# Nanobody design against TsaB

The target is TsaB, the type 1 dimerization subunit of the tRNA (adenosine(37)-N6)-threonylcarbamoyltransferase complex, from Mycoplasmatota.

Target sequence: MRKLCLFIDTCLDKINLAIFDNEKEELYNYTSIEINKNLVDIVVERIDDFLKQSKVKKKAIKKLYITVGPGSFSGVRVGTNIAKTWKTVDPSVEVYTISTLKIQVPYGDGISCLDAKSNKQFVSIYRGNVGNIKIVDHEEYENMCKKNTDLSLFKNFANVDIFENLINNISNFELTEIEDIKPIYLKDPL

Starting nanobody, numbered sequentially along the chain: QVQLVESGGGLVQAGGSLRLSCVVSGSISDIAAMGWYRQAPGKQRELVAAIFRGDRTYYVDSVKGRFTISKDNAKKTVYLQMNSLKPEDTADYFCNLEEKGPPYRSVWGQGTQVTVSS

Co-folded model of the target and the binder:
């Protein structure tokens, strides 16, 4: 029987879903779904539709791979809540987590950046697969880039394929116990 | 212990072609990816192309359709075929290898200069 994994990203501007084999490093199906209504209202239905279209039963999914942020405030909560609920209903499910900044880097080291509110950026510098997520203003961001010209820059998922990056980052996900499945917030909710 | 040696750079006219080679020496058992980066003076280093286990490839948009990455496992070599070269492709080109961790180890070559004249 295939070992089926489900990838869920709700932290960005679309719902990104994929079914893949983590041992063979093979994508079976994937989709990006526009968020044109409240994410909370649509996400479960869109996941169910994707599984149906892929001819995959929910019970066949034993491994969840999720992004935990940073990203939109509602998006980071939705993804983590889906994974927690799924693992509560089926404790045999394993949950693997990664930051949006880490998965943006397709290969090797890099500067990873996502726009945040108030003209700020979420930034992490990855060297040797190690990074530290900060929220910075534009001047700080430019200084980080100038100090690290030997690193490639990845910003806002421009010119990267999140599903190829998923496959290339399988080993960079962290197996996460239910009490540790937490969104990455770098901005207080209002 | 593990070394990467690039070759094949040089001066070429716009519209021309070059083939870069990167030879891996030393013992490495679990390669996650190999890739080509480029860097012009004063510019950020840019991932150009990568080849992963299972022979999946990645290309930055600016080189899609013009560049092809490939490998020869018997020769422990990765190649970058560069066609339809443009002056903006002028840079130092570096080979990179990422070990599948842990430990995650990144190995770099010394670089080979590509100059595209108009």
């Amino acid at each position: 029987m295939r070992k089926l994994c489900l990838f869920i990203d709700t932290c960005l501007d679309k719902i990104n879903l994929a079914i893949f084999d983590n041992e063979k490093e093979e994508l079976y199906n994937y989709t990006s779904i526009e968020i044109n209504k409240n994410l909370v209202d649509i996400v479960v239905e869109r996941i169910d539709d994707f599984l149906k279209q892929s001819k995959v039963k929910k019970k066949a999914i034993k491994k969840l791979y999720i992004t935990v942020g940073p990203g939109s405030f509602s998006g980071v909560r939705v993804g983590t809540n889906i994974a927690k609920t799924w693992k509560t209903v089926d404790p045999s499910v394993e949950v693997y987590t990664i930051s949006t900044l880490k998965i943006q880097v397709p290969y090797g080291d890099g500067i990873s950046c996502l726009d945040a509110k108030s003209n700020k950026q979420f930034v992490s510098i990855y060297r040797g697969n190690v990074g530290n997520i900060k929220i910075v203003d534009h001047e700080e961001y430019e200084n980080m880039c100038k100090k690290n010209t030997d690193l490639s820059l990845f910003k806002n998922f421009a010119n990267v394929d999140i599903f190829e990056n998923l496959i290339n980052n399988i080993s960079n996900f962290e197996l996460t116990e239910i009490e540790d499945i937490k969104p990455i917030y770098l901005k207080d909710p209002l | 212990q593990v070394q990467l040696v690039e070759s094949g750079g040089g001066l070429v006219q716009a519209g021309g072609s070059l083939r870069l080679s990167c030879v891996v020496s030393g013992s490495i058992s679990d390669i996650a990816a190999m890739g080509w980066y480029r860097q012009a003076p004063g510019k950020q280093r840019e991932l150009v192309a990568a080849i992963f286990r299972g022979d999946r490839t990645y290309y930055v948009d600016s080189v899609k359709g013009r560049f092809t990455i490939s490998k020869d496992n018997a020769k422990k070599t990765v190649y970058l075929q560069m066609n339809s070269l443009k002056p903006e492709d002028t840079a130092d080109y570096f080979c990179n290898l990422e070990e599948k961790g842990p430990p995650y180890r990144s190995v770099w070559g010394q670089g080979t200069q590509v100059t595209v004249s108009s």

All structures and effects on binding described here come from computation, and none has been measured.

## CDR2 and CDR3 side chains

Round 1 makes F52P in the nanobody's CDR2, and predicted affinity falls relative to the starting design, which remains the baseline. F52 lies against the target's Y107 and N168, whereas the proline variant cannot be placed reliably. Proline removes the aromatic surface and restricts the backbone, and either could be responsible.

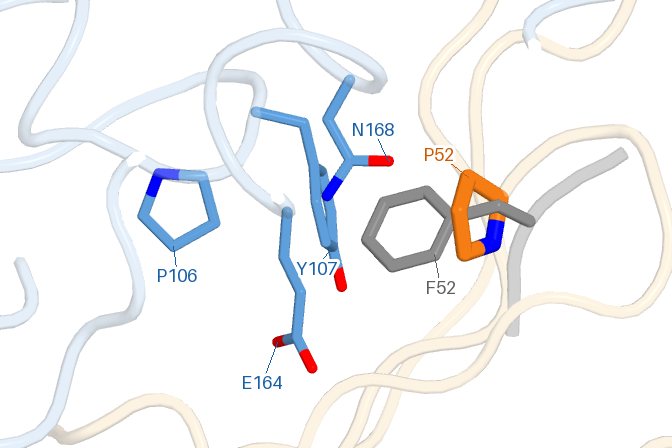
F52P near target P106, Y107, E164 and N168, with the old side chain gray, the new one orange and target residues blue. In every panel, a dashed line is a polar contact in that particular model; the discussion ignores those that don't recur across predictions.

In round 2, E98T in CDR3 lowers predicted affinity and is dropped. The glutamate rests on target Y107 and G108, although its negative charge sits close to that of target D109. Threonine removes the like charge, yet the complex becomes uncertain. A short, branched side chain may be unable to cover the same surface.

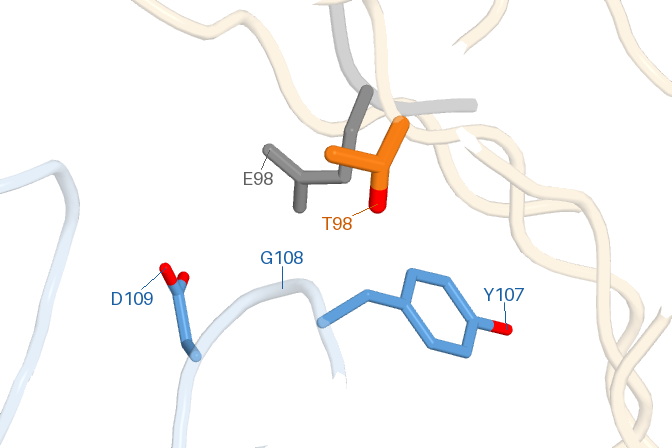
E98T beside target Y107, G108 and D109.

With G54K in round 3, predicted affinity rises, and this CDR2 mutation enters the baseline. Glycine makes no consistent contact, while lysine just grazes target E23. Elsewhere, framework Q44 gains contact with target L153. A positive charge near an acidic residue plausibly helps, though so light a touch is only a partial explanation.

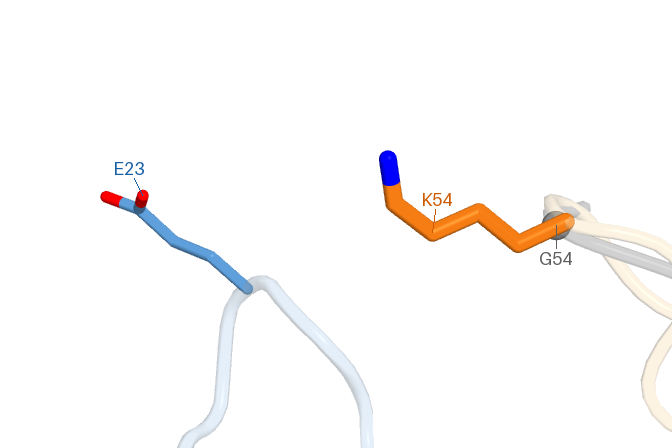
G54K near target E23, with the old binder laid onto the new pose.

## Around target Y107

Round 4 brings A33G in CDR1 and a large rise in predicted affinity, so the glycine is kept. Alanine leans on target Y107, whereas glycine hydrogen-bonds to it through its backbone. The backbone of nanobody M34 also gains a bond to Y107, while that of N96 loses one, and K54 now bonds to the backbone of target E23. Removing the methyl group probably lets the tyrosine settle closer to the nanobody's main chain.

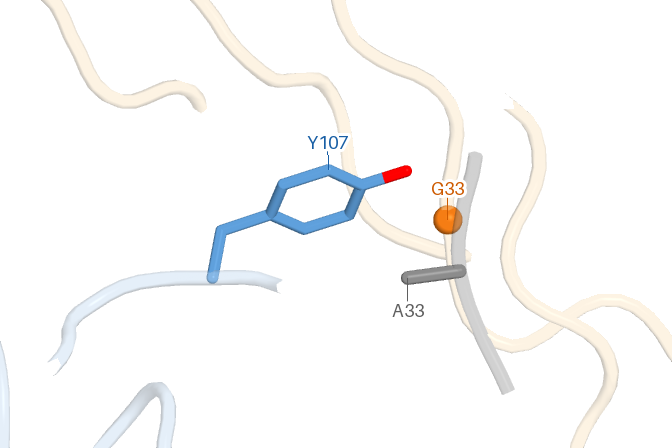
A33G beside target Y107.

Predicted affinity falls sharply with F52Y in round 5, and phenylalanine stays. Tyrosine preserves the packing on target Y107 and N168 and adds hydrogen bonds to N168 and the backbone of target P106. However, nanobody R56 loses its salt bridge with target E25, and Q44 loses both its bond to the backbone of target C145 and its contact with L153. Accommodating the hydroxyl may shift the nanobody at the expense of these other contacts.

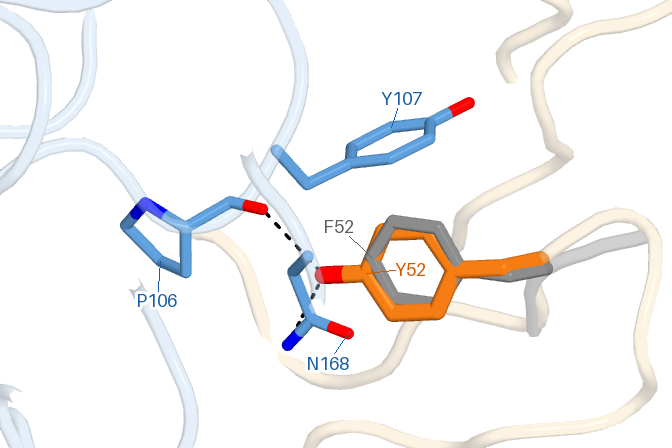
F52Y with target P106, Y107 and N168.

Round 6 tries L97A in CDR3, which leaves predicted affinity about the same and is not adopted. Both leucine and alanine only brush target Y107, suggesting that the leucine side chain contributes little directly to the interface.

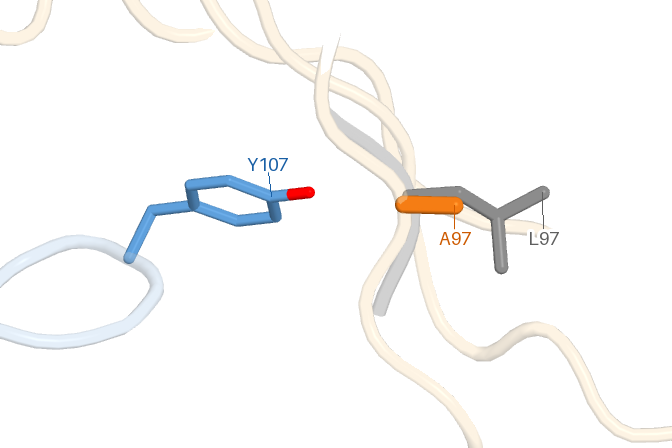
L97A near target Y107.

G33I, in round 7, causes a steep fall in predicted affinity, so glycine remains. The baseline has a backbone hydrogen bond from this position to target Y107, but the isoleucine variant has no dependable binding mode. Since glycine also outperforms alanine, the likely reason is that there is little room for any side chain.

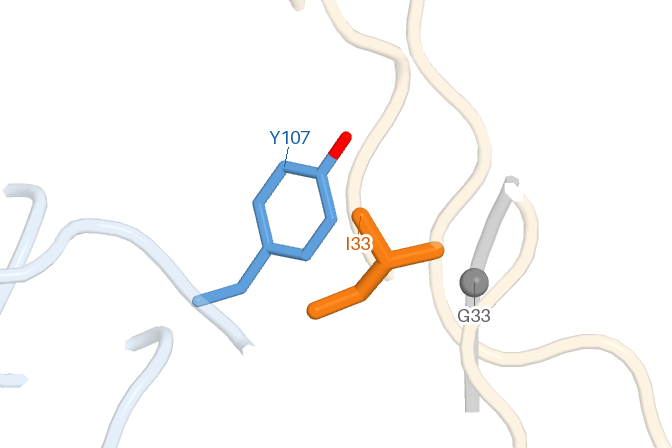
G33I beside target Y107.

In round 8, L97D sends predicted affinity far below the baseline and is discarded. Leucine's marginal contact with target Y107 cannot explain this, and the model of the aspartate variant is too uncertain to interpret. Because alanine is tolerated, the added charge, perhaps disturbing the base of CDR3, is a likelier cause than the lost bulk.

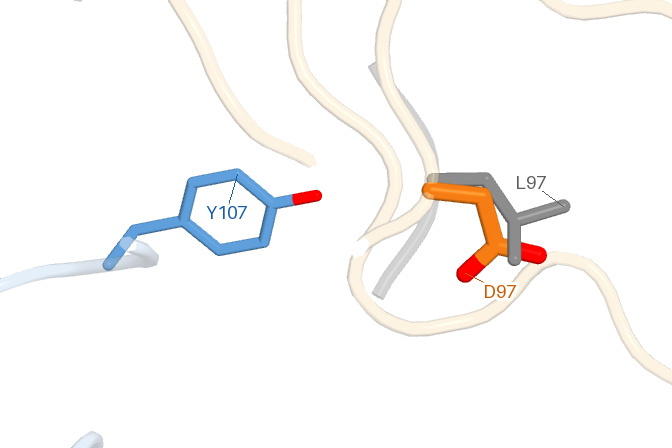
L97D near target Y107, with the variant laid onto the earlier design's pose.

## CDR2 and CDR1 beside the central tyrosine

Round 9 tests R56A in CDR2, and predicted affinity falls a long way, leaving the baseline as it is. Arginine lies across target E25, I167 and N168, forming a salt bridge with E25 and a hydrogen bond to N168. Alanine retains only a faint touch on N168. Nanobody Q44 also loses target L153, although the N96 backbone regains its bond to target Y107. Arginine's reach and charge both appear to suit this patch.

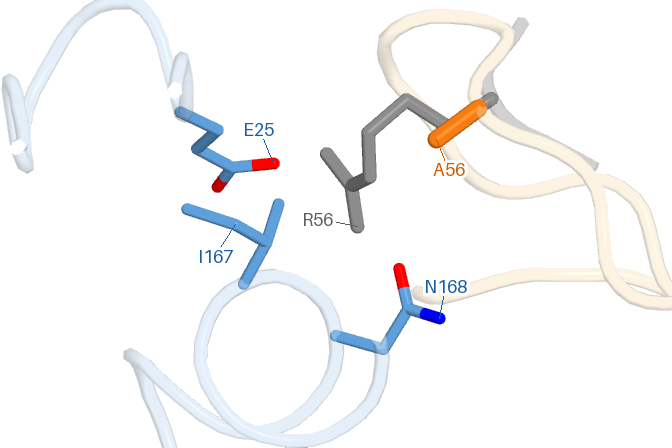
R56A with target E25, I167 and N168.

A large fall in predicted affinity follows G35W in round 10, and this CDR1 mutation is set aside. Like G33, G35 hydrogen-bonds to target Y107 through its backbone. With tryptophan, no convincing complex emerges, probably because the indole fills space that the tyrosine needs.

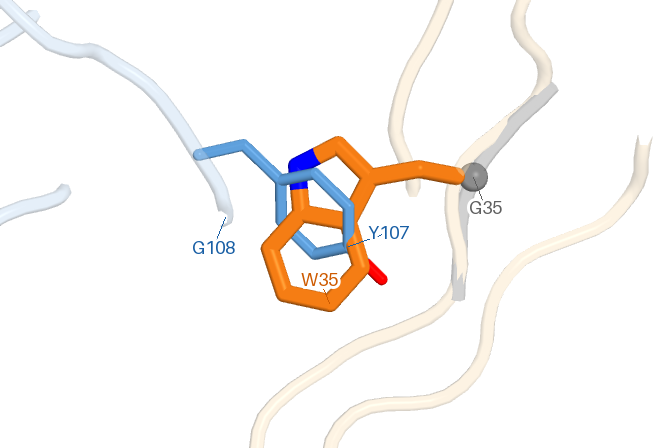
G35W near target Y107 and G108, with the variant laid onto the earlier design's pose.

## The acidic patches and CDR3

In round 11, E98Q raises predicted affinity and joins the baseline. Glutamine keeps glutamate's packing on target Y107 and G108, but replaces the like-charge encounter with D109 by a hydrogen bond. Framework Y37 gains a bond to the D109 backbone, and L47 gains contact with target P106. A backbone bond to Y107 returns at nanobody N96 and disappears at M34. Taken with E98T, this suggests that removing the charge helps when the side chain keeps its length and shape.

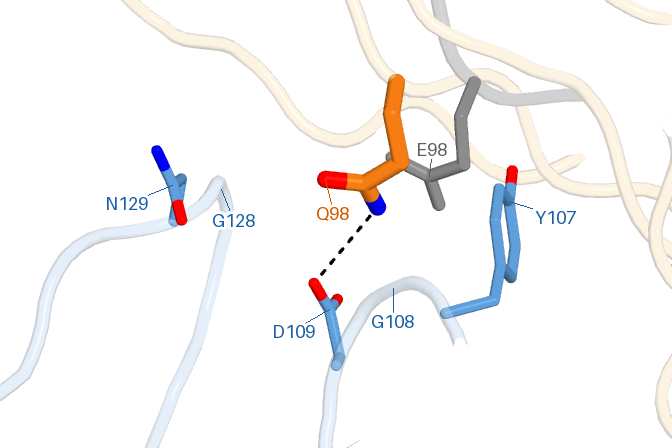
E98Q with target Y107, G108, D109, G128 and N129.

Predicted affinity is essentially unchanged by K54R in round 12, so lysine stays. Both residues hydrogen-bond to the backbone of target E23. Arginine adds contact with target E25, while nanobody L47 loses target P106. Either long, positive side chain seems to serve at this acidic edge.

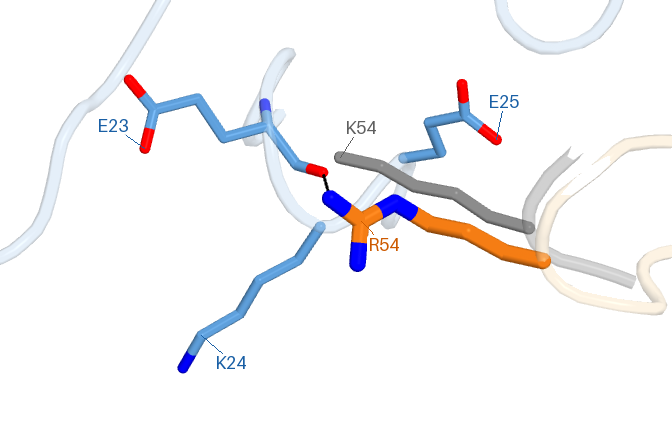
K54R beside target E23, K24 and E25.

Round 13 introduces L97F, which lowers predicted affinity and is not kept. Phenylalanine, like leucine, scarcely reaches target Y107, so the contacts do not account for the result. Across the variants tried, this position seems to accept alanine or leucine more readily than a charge or an aromatic ring.

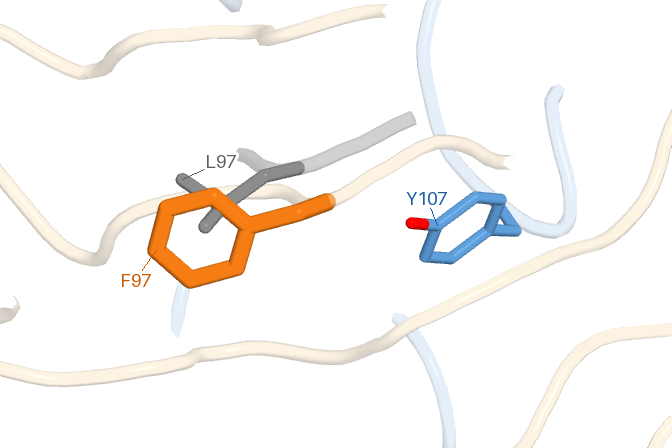
L97F near target Y107.

With S106R in CDR3, round 14 gives a large fall in predicted affinity, and serine is retained. Serine hydrogen-bonds to target D109, whereas arginine forms a salt bridge with it and lies against both D109 and target G108. Nanobody Q98 gains a bond to the G108 backbone, and Y104 reaches target G128. However, Y37 and Q98 lose their bonds to D109, and L47 loses target P106. The larger side chain appears to disrupt a network worth more than the salt bridge.

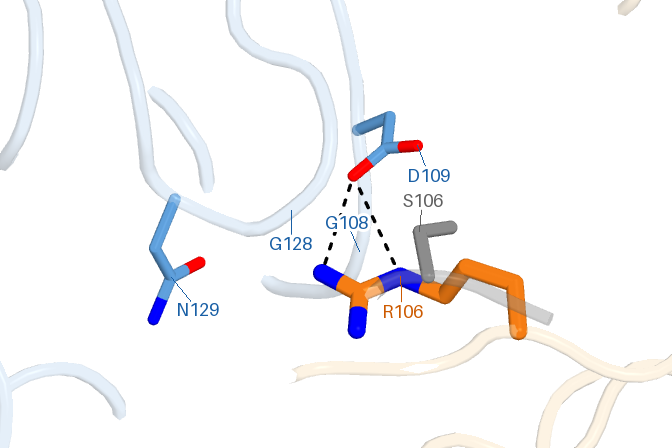
S106R with target G108, D109, G128 and N129.

In round 15, predicted affinity falls far below the baseline with S106Y, and serine again stays. Tyrosine still hydrogen-bonds to target D109 and spreads over G108, D109 and G128. Nanobody R53 gains a salt bridge with target E25, and D61 meets target N159. Against that, Y37 loses its bond to the D109 backbone, K54 loses its bond to the backbone of target E23, and L47 leaves target P106. The Y37 and L47 losses recur from S106R, pointing to bulk as the shared problem.

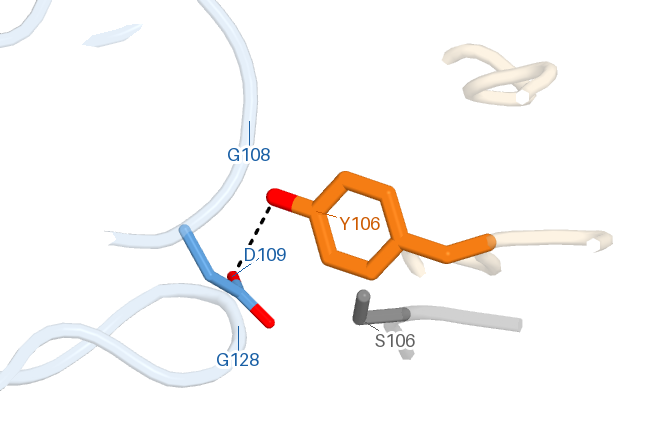
S106Y with target G108, D109 and G128.

Round 16 makes Y104W in CDR3, and predicted affinity rises, making this variant the baseline. Tyrosine rests on target N129, while tryptophan covers both G128 and N129, with no other contact changes. The broader indole probably suits this loop, where the target's glycine leaves backbone open for a flat ring to lie against.

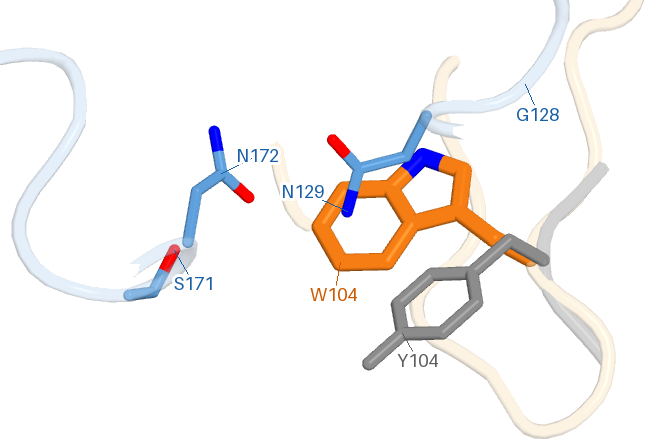
Y104W near target G128, N129, S171 and N172.

## The whole interface

The best design carries A33G/G54K/E98Q/Y104W. Its predicted affinity is far above that of the starting nanobody, and its interface is modelled with confidence.

Final sequence: QVQLVESGGGLVQAGGSLRLSCVVSGSISDIAGMGWYRQAPGKQRELVAAIFRKDRTYYVDSVKGRFTISKDNAKKTVYLQMNSLKPEDTADYFCNLQEKGPPWRSVWGQGTQVTVSS

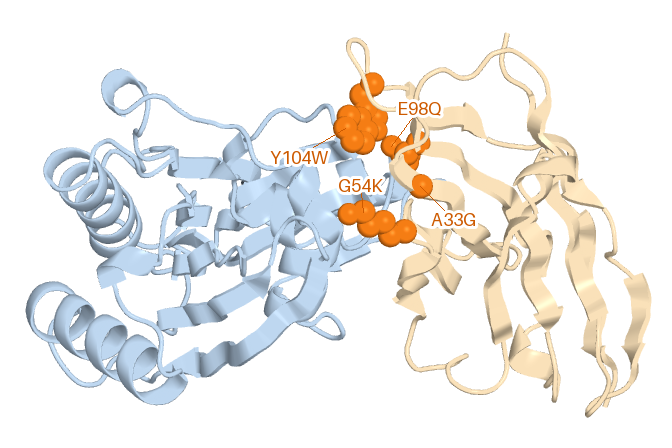
The final complex, with the target pale blue, the binder pale orange and the side chains that differ from the start shown as orange spheres.

The predictions favor a binder that makes room for target Y107. Glycines at nanobody positions 33 and 35 offer it backbone hydrogen bonds, while Y37, L47, A50, F52, N96 and Q98 surround it. Framework Q39, Q44 and R45 bond to the target backbone between C145 and S152, though these positions are untested by mutation.

Near target D109, the preferred side chains are neutral hydrogen-bonders: a long glutamine at nanobody position 98 and a small serine at 106. Near target E23 and E25, they are long and positive: lysine or arginine at 54 and arginine at 56. Position 52 does best with phenylalanine, and 104 with a broad tryptophan against target G128 and N129.

The predictions argue against bulk at nanobody positions 33, 35 and 106, proline or tyrosine at 52, truncation at 56, aspartate or phenylalanine at 97, and glutamate or threonine at 98. They also disfavor a new hydrogen bond or salt bridge when the side chain making it displaces established contacts nearby.